# Fitting a helical minibinder to an ATP-binding cassette domain

This site on an ATP-binding cassette domain-containing protein poses a mixed chemical problem. Exposed aromatic rings and leucines lie among arginines and acidic groups, so a binder has to cover greasy surface while giving the neighbouring polar groups suitable partners.

Target sequence: MSAAFAPGALTAVTGPSGSGKSTLLYVLGLLVRPTAGDVLWDGVPTQGLTDLERSRIRARDIGFVFQDALLDPARSILENVCDAGLFAGMDRAVQVERAQVLLGRFGVEHRASHRPGEISGGQAQRVALCRALLTSPRVVLGDEPTGNLDAESARVVWDALRDHARTGATVVVATHDERLADTADHRLVLP

Starting minibinder, 88 residues: MSEEALRILKELLDELQEGTLKYFNIVLGLSPSDKDELSLIARFDAILYYMVFRRFFLLTGERHGYSKEEIKKIVDEFDKKAAEVIKK

Folding the sequences together gives this model.
């Protein structure tokens, strides 16, 4: 299969369970090697990249949003968001400033000092979204990012991903939600 | 699901598990003072691979013949290692 994922657009990847949606995302995220073919990053093959080069791209250029928020329960909301910046080499003051802006944008700034066990699942997913967006990544990959959310929370997360795409980023979301997928800029249906 | 598709999913699971263990081992060998770029990248990858492997294994493990009990045991072992990694 050959597909291109345009900068500035949110592409929804849909298809039946077991159709390879997660596999496609993990290949695009440079986590696993494709069995055949190649992934091109800005037109450049990635098959020749070293493990270190792949790791740098993941840490600095790719934001990941998963179905489960996967926040570290031993640390505050603010620290959970800032970790993305630490791993990307951002200055600490910049991490905190940007994290607070993002938390405010998604209505969870008053939870910044709380721990994950003290917030709702919908709030936790907004925090995970902030973490994924902290580095202003050129690529965002979502693996069922709205799958555990009620309709209102799902729309907030989906709209945020689409808004990020509008800044010029490439956003690819694997989803079973046909209504949300209908609102994407592009749709890739896996067989 | 075809046998080919199931085999590909198993290869993916194995690759994610191997990646997780690789980065766990790297990070567990670091000192708390190791803050250079390579150390930070390894910490990031350890967490990322763990999260992806954990989710994928919970979703697909039974398709590959693991019992629910075996899945829980393996996940619990990885969760313990991840907690050590995070504390580093």
């Amino acid at each position: 299969m050959s597909a291109a994922f345009a900068p500035g657009a949110l592409t929804a990847v849909t298809g039946p369970s077991g159709s390879g949606k997660s596999t496609l995302l993990y290949v695009l995220g440079l986590l696993v090697r494709p069995t055949a073919g190649d992934v091109l990053w800005d037109g450049v093959p990635t098959q020749g990249l070293t493990d270190l080069e792949r790791s740098r791209i993941r840490a600095r250029d790719i934001g990941f949003v998963f179905q489960d928020a996967l926040l570290d329960p031993a640390r505050s909301i603010l620290e959970n968001v800032c970790d993305a910046g630490l791993f990307a080499g951002m200055d600490r003051a910049v991490q905190v400033e940007r994290a607070q802006v993002l938390l405010g944008r998604f209505g969870v700034e008053h939870r910044a000092s709380h721990r994950p066990g003290e917030i709702s699942g919908g709030q936790a997913q907004r925090v995970a979204l902030c973490r994924a967006l902290l580095t202003s990544p050129r690529v965002v990959l979502g693996d069922e990012p709205t799958g555990n959310l009620d309709a209102e929370s799902a729309r907030v997360v989906w709209d945020a991903l689409r808004d990020h795409a509008r800044t010029g980023a490439t956003v690819v979301v694997a989803t079973h939600d046909e209504r949300l997928a209908d609102t994407a800029d592009h749709r890739l249906v896996l067989p | 699901m075809s046998e080919e598709a199931l085999r590909i999913l198993k290869e993916l699971l194995d690759e994610l598990q191997e990646g997780t263990l690789k980065y766990f081992n790297i990070v567990l060998g670091l000192s708390p003072s190791d803050k250079d770029e390579l150390s930070l990248i390894a910490r990031f990858d350890a967490i990322l691979y763990y999260m992806v492997f954990r989710r994928f294994f919970l979703l697909t493990g039974e398709r590959h013949g693991y019992s629910k009990e075996e899945i829980k045991k393996i996940v619990d072992e990885f969760d313990k290692k991840a907690a050590e990694v995070i504390k580093k």

All structures and outcomes here are computed from predicted interfaces, and none is measured. The binder initially engages through helix 2, supported by helix 1. Each design is made from, and compared with, the best so far, called the working design.

## 1. M51R

M51R, in helix 2, leaves the prediction about level. Met51 rests against target Leu70. Arginine keeps that contact and hydrogen-bonds to the leucine's backbone, but sits near target Arg131, where repulsion may cancel the benefit. The starting sequence remains the working design.

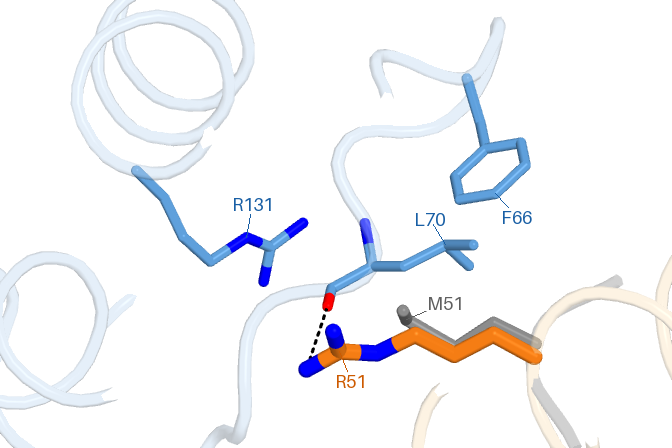
M51R beside target Phe66, Leu70 and Arg131, with the old side chain gray, the new one orange and target residues blue. In every panel, a dashed line is a polar contact in that particular model; the text goes by what most predictions agree on, which may be fewer bonds.

## 2. R43V/D45S

R43V/D45S, both in helix 2, brings a large predicted loss and cannot be placed reliably on the target. In the working design, Arg43 lies against target Phe87, while Asp45 hydrogen-bonds to target Ser55 and forms a salt bridge with target Arg58. Valine has less reach and serine has no charge, so either mutation could be responsible.

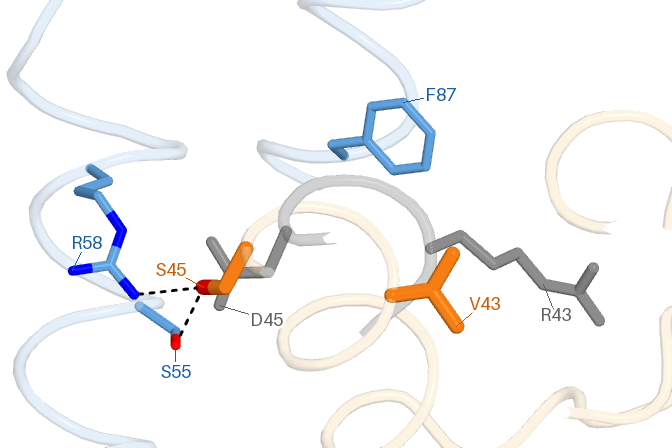
R43V/D45S with target Ser55, Arg58 and Phe87.

## 3. K22R/F44V

With K22R in helix 1 and F44V in helix 2, the design comes out behind in the prediction. Lys22 pairs with target Asp51, and Phe44 covers target Arg58, Ala59 and Phe87. The variant's binding geometry is uncertain. Because arginine preserves the charge, the missing ring is the likelier cause, though neither mutation is tested alone.

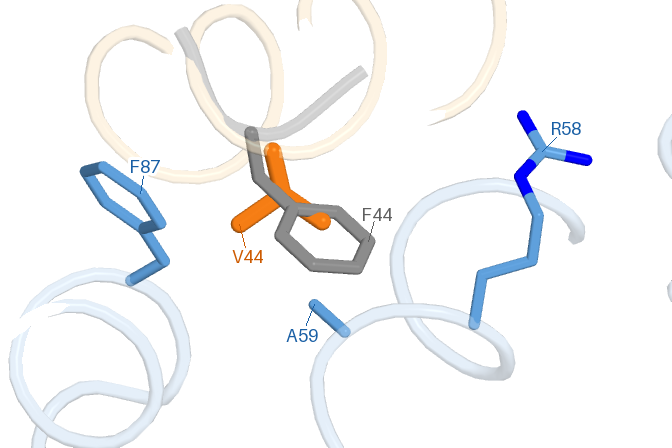
F44V with target Arg58, Ala59 and Phe87.

## 4. R43A/I86L

R43A/I86L, in helices 2 and 3, is predicted to be very damaging, and no dependable arrangement emerges. Alanine removes most of the side chain that meets target Phe87, whereas Ile86 only grazes target Asp72. Suspicion therefore falls on position 43, without proof.

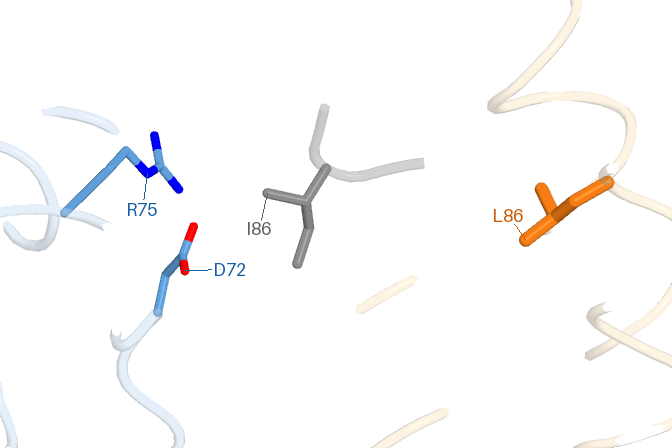
I86L, laid onto the earlier design's pose, with target Asp72 and Arg75.

## 5. F44H/I86R

F44H/I86R, in helices 2 and 3, makes the modelled interaction much stronger. His44 keeps a ring against target Arg58, Ala59 and Phe87. Arg86 reaches further than isoleucine, lying against target Asp72 and hydrogen-bonding to the backbone of target Leu70 and Leu71, despite the nearby target Arg131.

Binder Arg54 also gains a salt bridge with target Asp68 and contact with target Leu70, while helix 1 loses some contacts. The new polar network plausibly explains the gain, but the mutations cannot be credited separately. Both enter the working design.

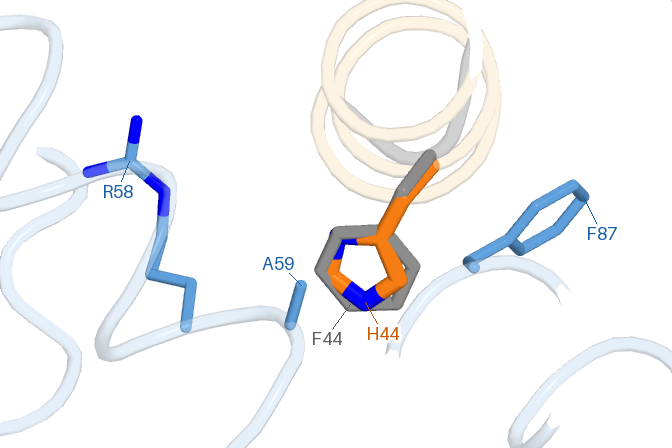
F44H with target Arg58, Ala59 and Phe87.

## 6. R43L

R43L, in helix 2, comes out far behind in the prediction. Leucine still touches target Phe87, although binder Leu40 loses its hold on that ring, and some polar contacts appear elsewhere. Arg43 evidently matters in the model, but these contacts do not explain so large a loss.

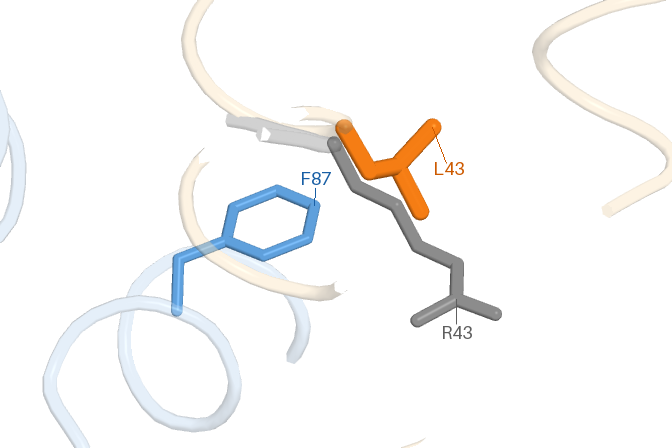
R43L with target Phe87.

## 7. V52A

V52A, in helix 2, gives a predicted gain. Alanine gives up valine's contact with target Leu31 but keeps target Tyr26 and Phe66. Binder Phe56 now meets target Ser22, and binder Glu15 and Lys22 recover their links to the target's Arg33 backbone and Asp51, respectively. A smaller side chain may let the helices settle more comfortably. Ala52 is carried forward.

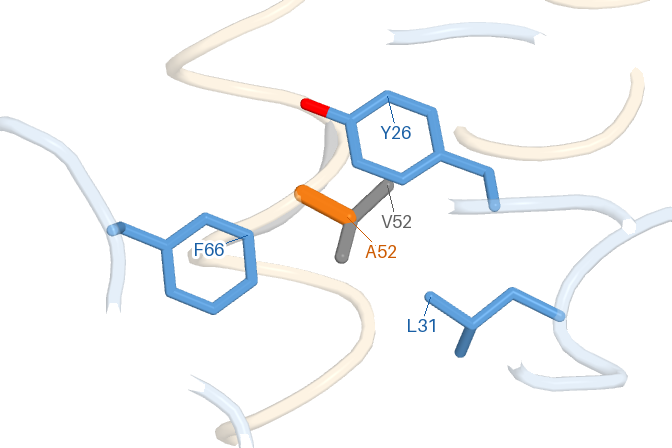
V52A with target Tyr26, Leu31 and Phe66.

## 8. L9T/A52M

Under L9T/A52M, in helices 1 and 2, the modelled interaction gets much weaker. Position 9 loses a marginal contact with target Thr23. Met52 reaches target Leu31, but binder Leu40, Tyr49 and Arg54 all lose packing contacts. Bulk at position 52 may displace helix 2, although threonine, a poorer helix former than leucine, could contribute.

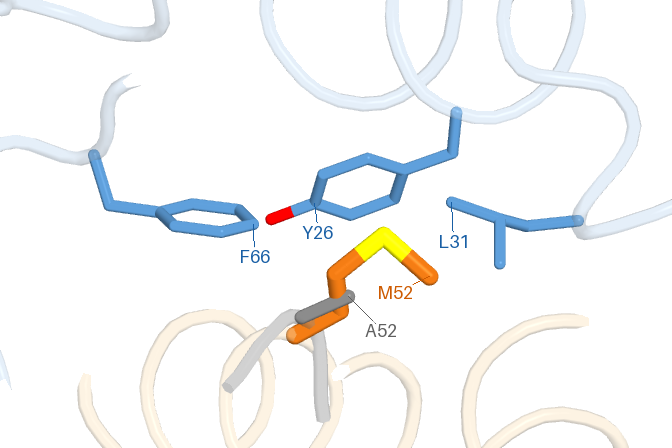
A52M with target Tyr26, Leu31 and Phe66.

## 9. Y23W/R55Q

Y23W/R55Q, in helices 1 and 2, is predicted to be tolerated, with no clear gain. Tryptophan loses tyrosine's hydrogen bond to target Ser55. Gln55 replaces arginine's salt bridge to target Asp143 with hydrogen bonds and also bonds to the backbone of target Gln67, which may compensate for the missing charge. Neither mutation is kept.

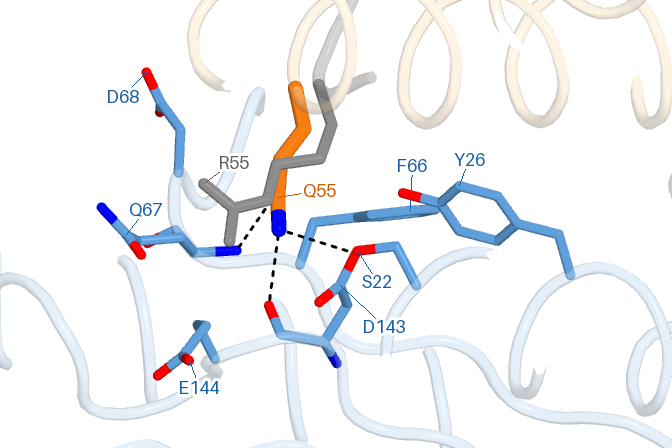
R55Q with target Phe66, Gln67, Asp143 and their neighbours.

## 10. I8W

I8W, in helix 1, makes little difference to the prediction. Ile8 only brushes target Thr35, and tryptophan finds no lasting partner, suggesting that this position is too peripheral to use a larger ring. The working design stands.

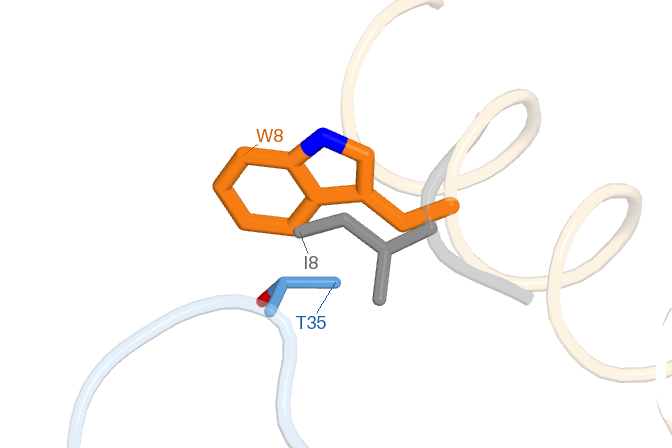
I8W with target Thr35.

## 11. Y23E

Y23E, in helix 1, produces a large predicted loss. Glutamate trades the hydrogen bond to target Ser55 for a salt bridge with target Arg33, but also brings negative charge against target Asp51. Binder Leu12 and Glu15 both lose their packing against target Val32. Repulsion, or the pull of the new salt bridge, may be shifting helix 1.

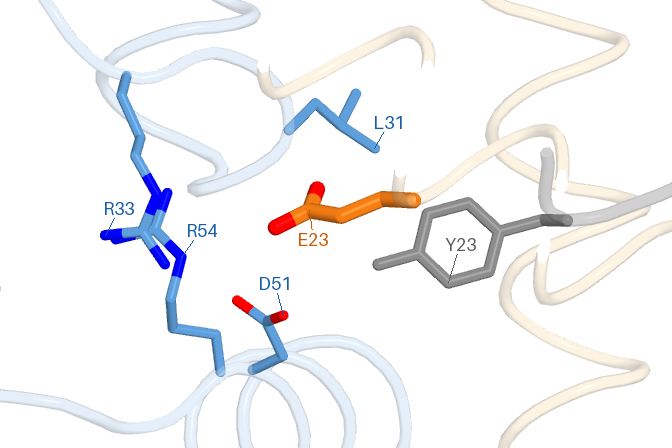
Y23E, with the old binder laid onto the new pose, beside target Leu31, Arg33, Asp51 and Arg54.

## 12. I41L/R55N

I41L/R55N, both in helix 2, comes out about even in the prediction. Leucine covers target Ser55 and Arg56 as isoleucine does. Asn55 gives up the salt bridge but hydrogen-bonds to target Asp143 and Tyr26, again suggesting that a neutral amide can serve here. The pair is not carried forward.

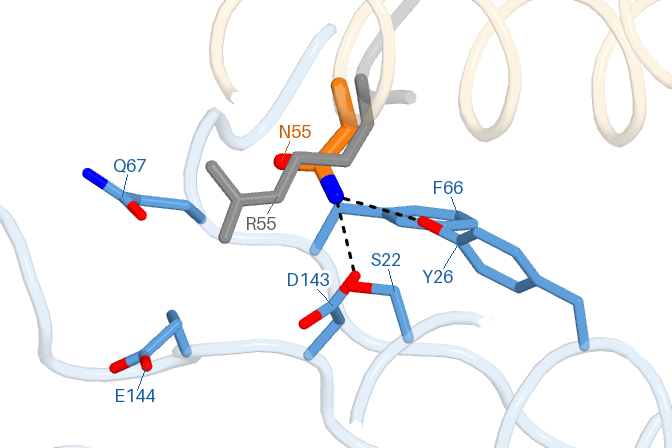
R55N with target Tyr26, Phe66, Gln67, Asp143 and their neighbours.

## 13. L12A/I41L

L12A/I41L, in helices 1 and 2, is predicted to be advantageous. Ala12 keeps contact with target Val32 and releases target Thr23, while Leu41 retains target Ser55 and Arg56. Binder Tyr23 loses its hydrogen bond to target Ser55. These contacts do not explain the gain. Design 12 hints that I41L adds little, but neither mutation is isolated. Both join the working design.

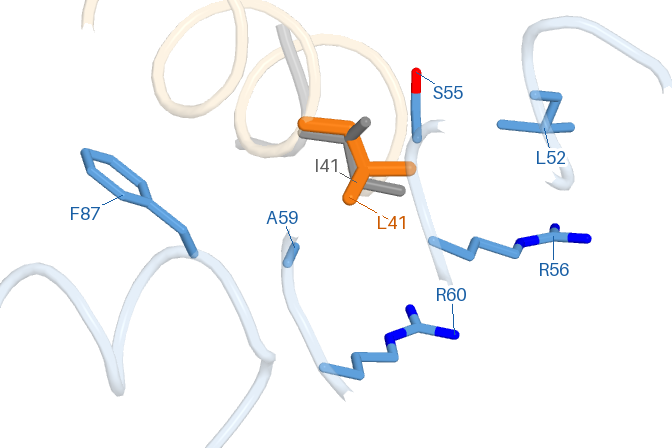
I41L with target Leu52, Ser55, Arg56 and their neighbours.

## 14. E15D/L40F

After E15D/L40F, in helices 1 and 2, the modelled interaction is about as strong as before. Asp15 keeps glutamate's contacts and adds a salt bridge with target Arg33. Phe40, like leucine, covers target Leu86 and Phe87, so the ring finds no additional partner. The working design is unchanged.

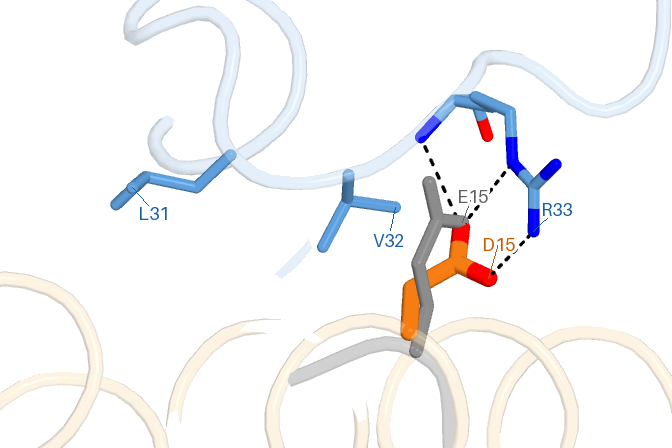
E15D with target Leu31, Val32 and Arg33.

## 15. E15D

E15D alone, in helix 1, brings neither a predicted gain nor a loss. The salt bridge with target Arg33 appears again and binder Leu16 meets target Leu31, but binder Tyr49 loses its hydrogen bond to that residue's backbone. These changes may offset each other. Comparison with design 14 suggests that L40F is also roughly neutral. Glu15 stays.

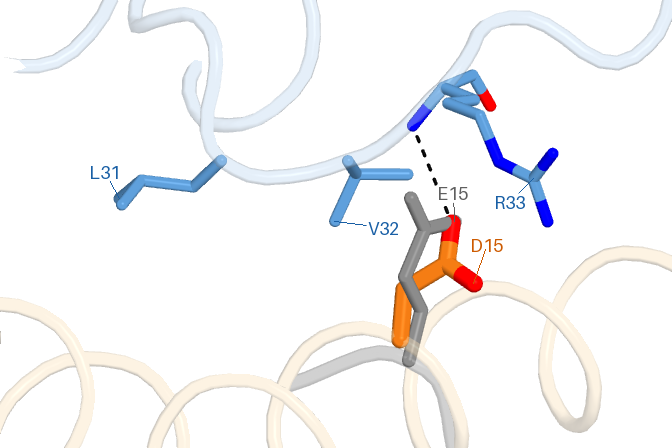
E15D beside target Leu31, Val32 and Arg33.

## 16. R43L/A52L

R43L/A52L, both in helix 2, falls far behind in the prediction. Leu43 stays against target Phe87 and Leu52 adds target Leu31, but binder Leu40 and Tyr49 lose packing contacts, and binder Arg54 loses its salt bridge with target Asp68. Crowding at position 52 is plausible, yet R43L alone already causes a large predicted loss, so the share due to A52L is unknown.

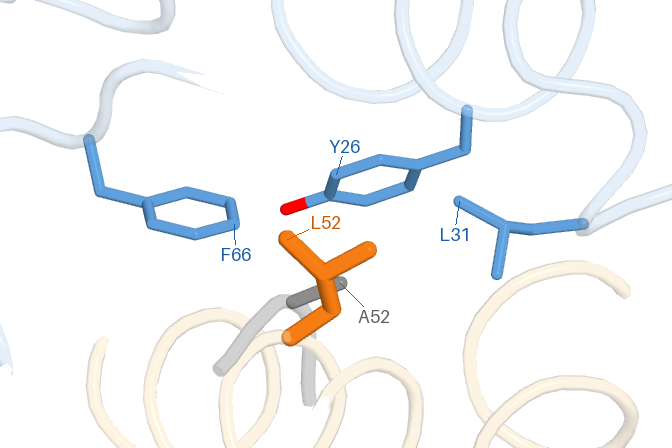
A52L with target Tyr26, Leu31 and Phe66.

## What the predictions favor

Design 13 is the best overall. It carries L12A/I41L/F44H/V52A/I86R, comes out far ahead of the start in the prediction, and has a confidently modelled interface.

Final sequence: MSEEALRILKEALDELQEGTLKYFNIVLGLSPSDKDELSLLARHDAILYYMAFRRFFLLTGERHGYSKEEIKKIVDEFDKKAAEVRKK

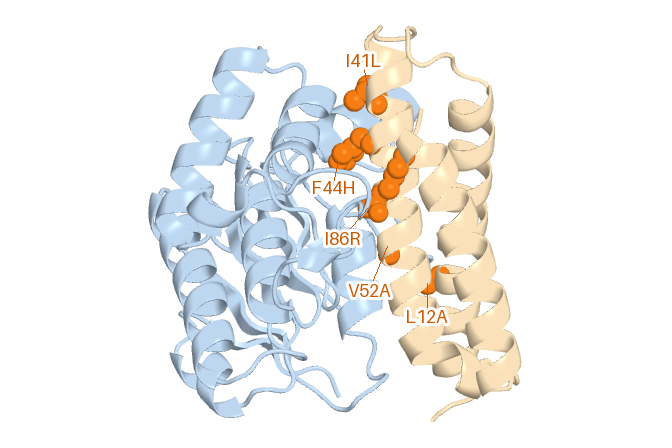
The whole final complex, with the target pale blue, the binder pale orange and side chains that differ from the start as orange spheres.

The predictions favor a largely nonpolar face along helix 2. Binder Leu40, Arg43 and His44 gather around target Phe87, while binder Leu48, Tyr49, Met51, Ala52 and Phe56 cover the patch around target Tyr26, Leu31 and Phe66. Complementary charges border this face: binder Glu37 and Asp45 meet target arginines, and binder Lys22, Arg54 and Arg55 meet target aspartates. Many of these roles rest on modelled contacts alone.

Among the binder side chains tried, the predictions favor arginine at 43, a small residue at 52, histidine at 44 together with a backbone-bonding arginine at 86, and alanine at 12 together with leucine at 41. Position 15 accepts either acid, 40 accepts leucine or phenylalanine, and 55 appears to accept neutral hydrogen-bond donors.

They argue against aliphatic replacements for binder Arg43 and against an acid at binder position 23, beside target Asp51. Bulk at 52, loss of the ring at 44 and loss of the acid at 45 also look unfavorable for the binder, though that evidence comes only from paired mutations.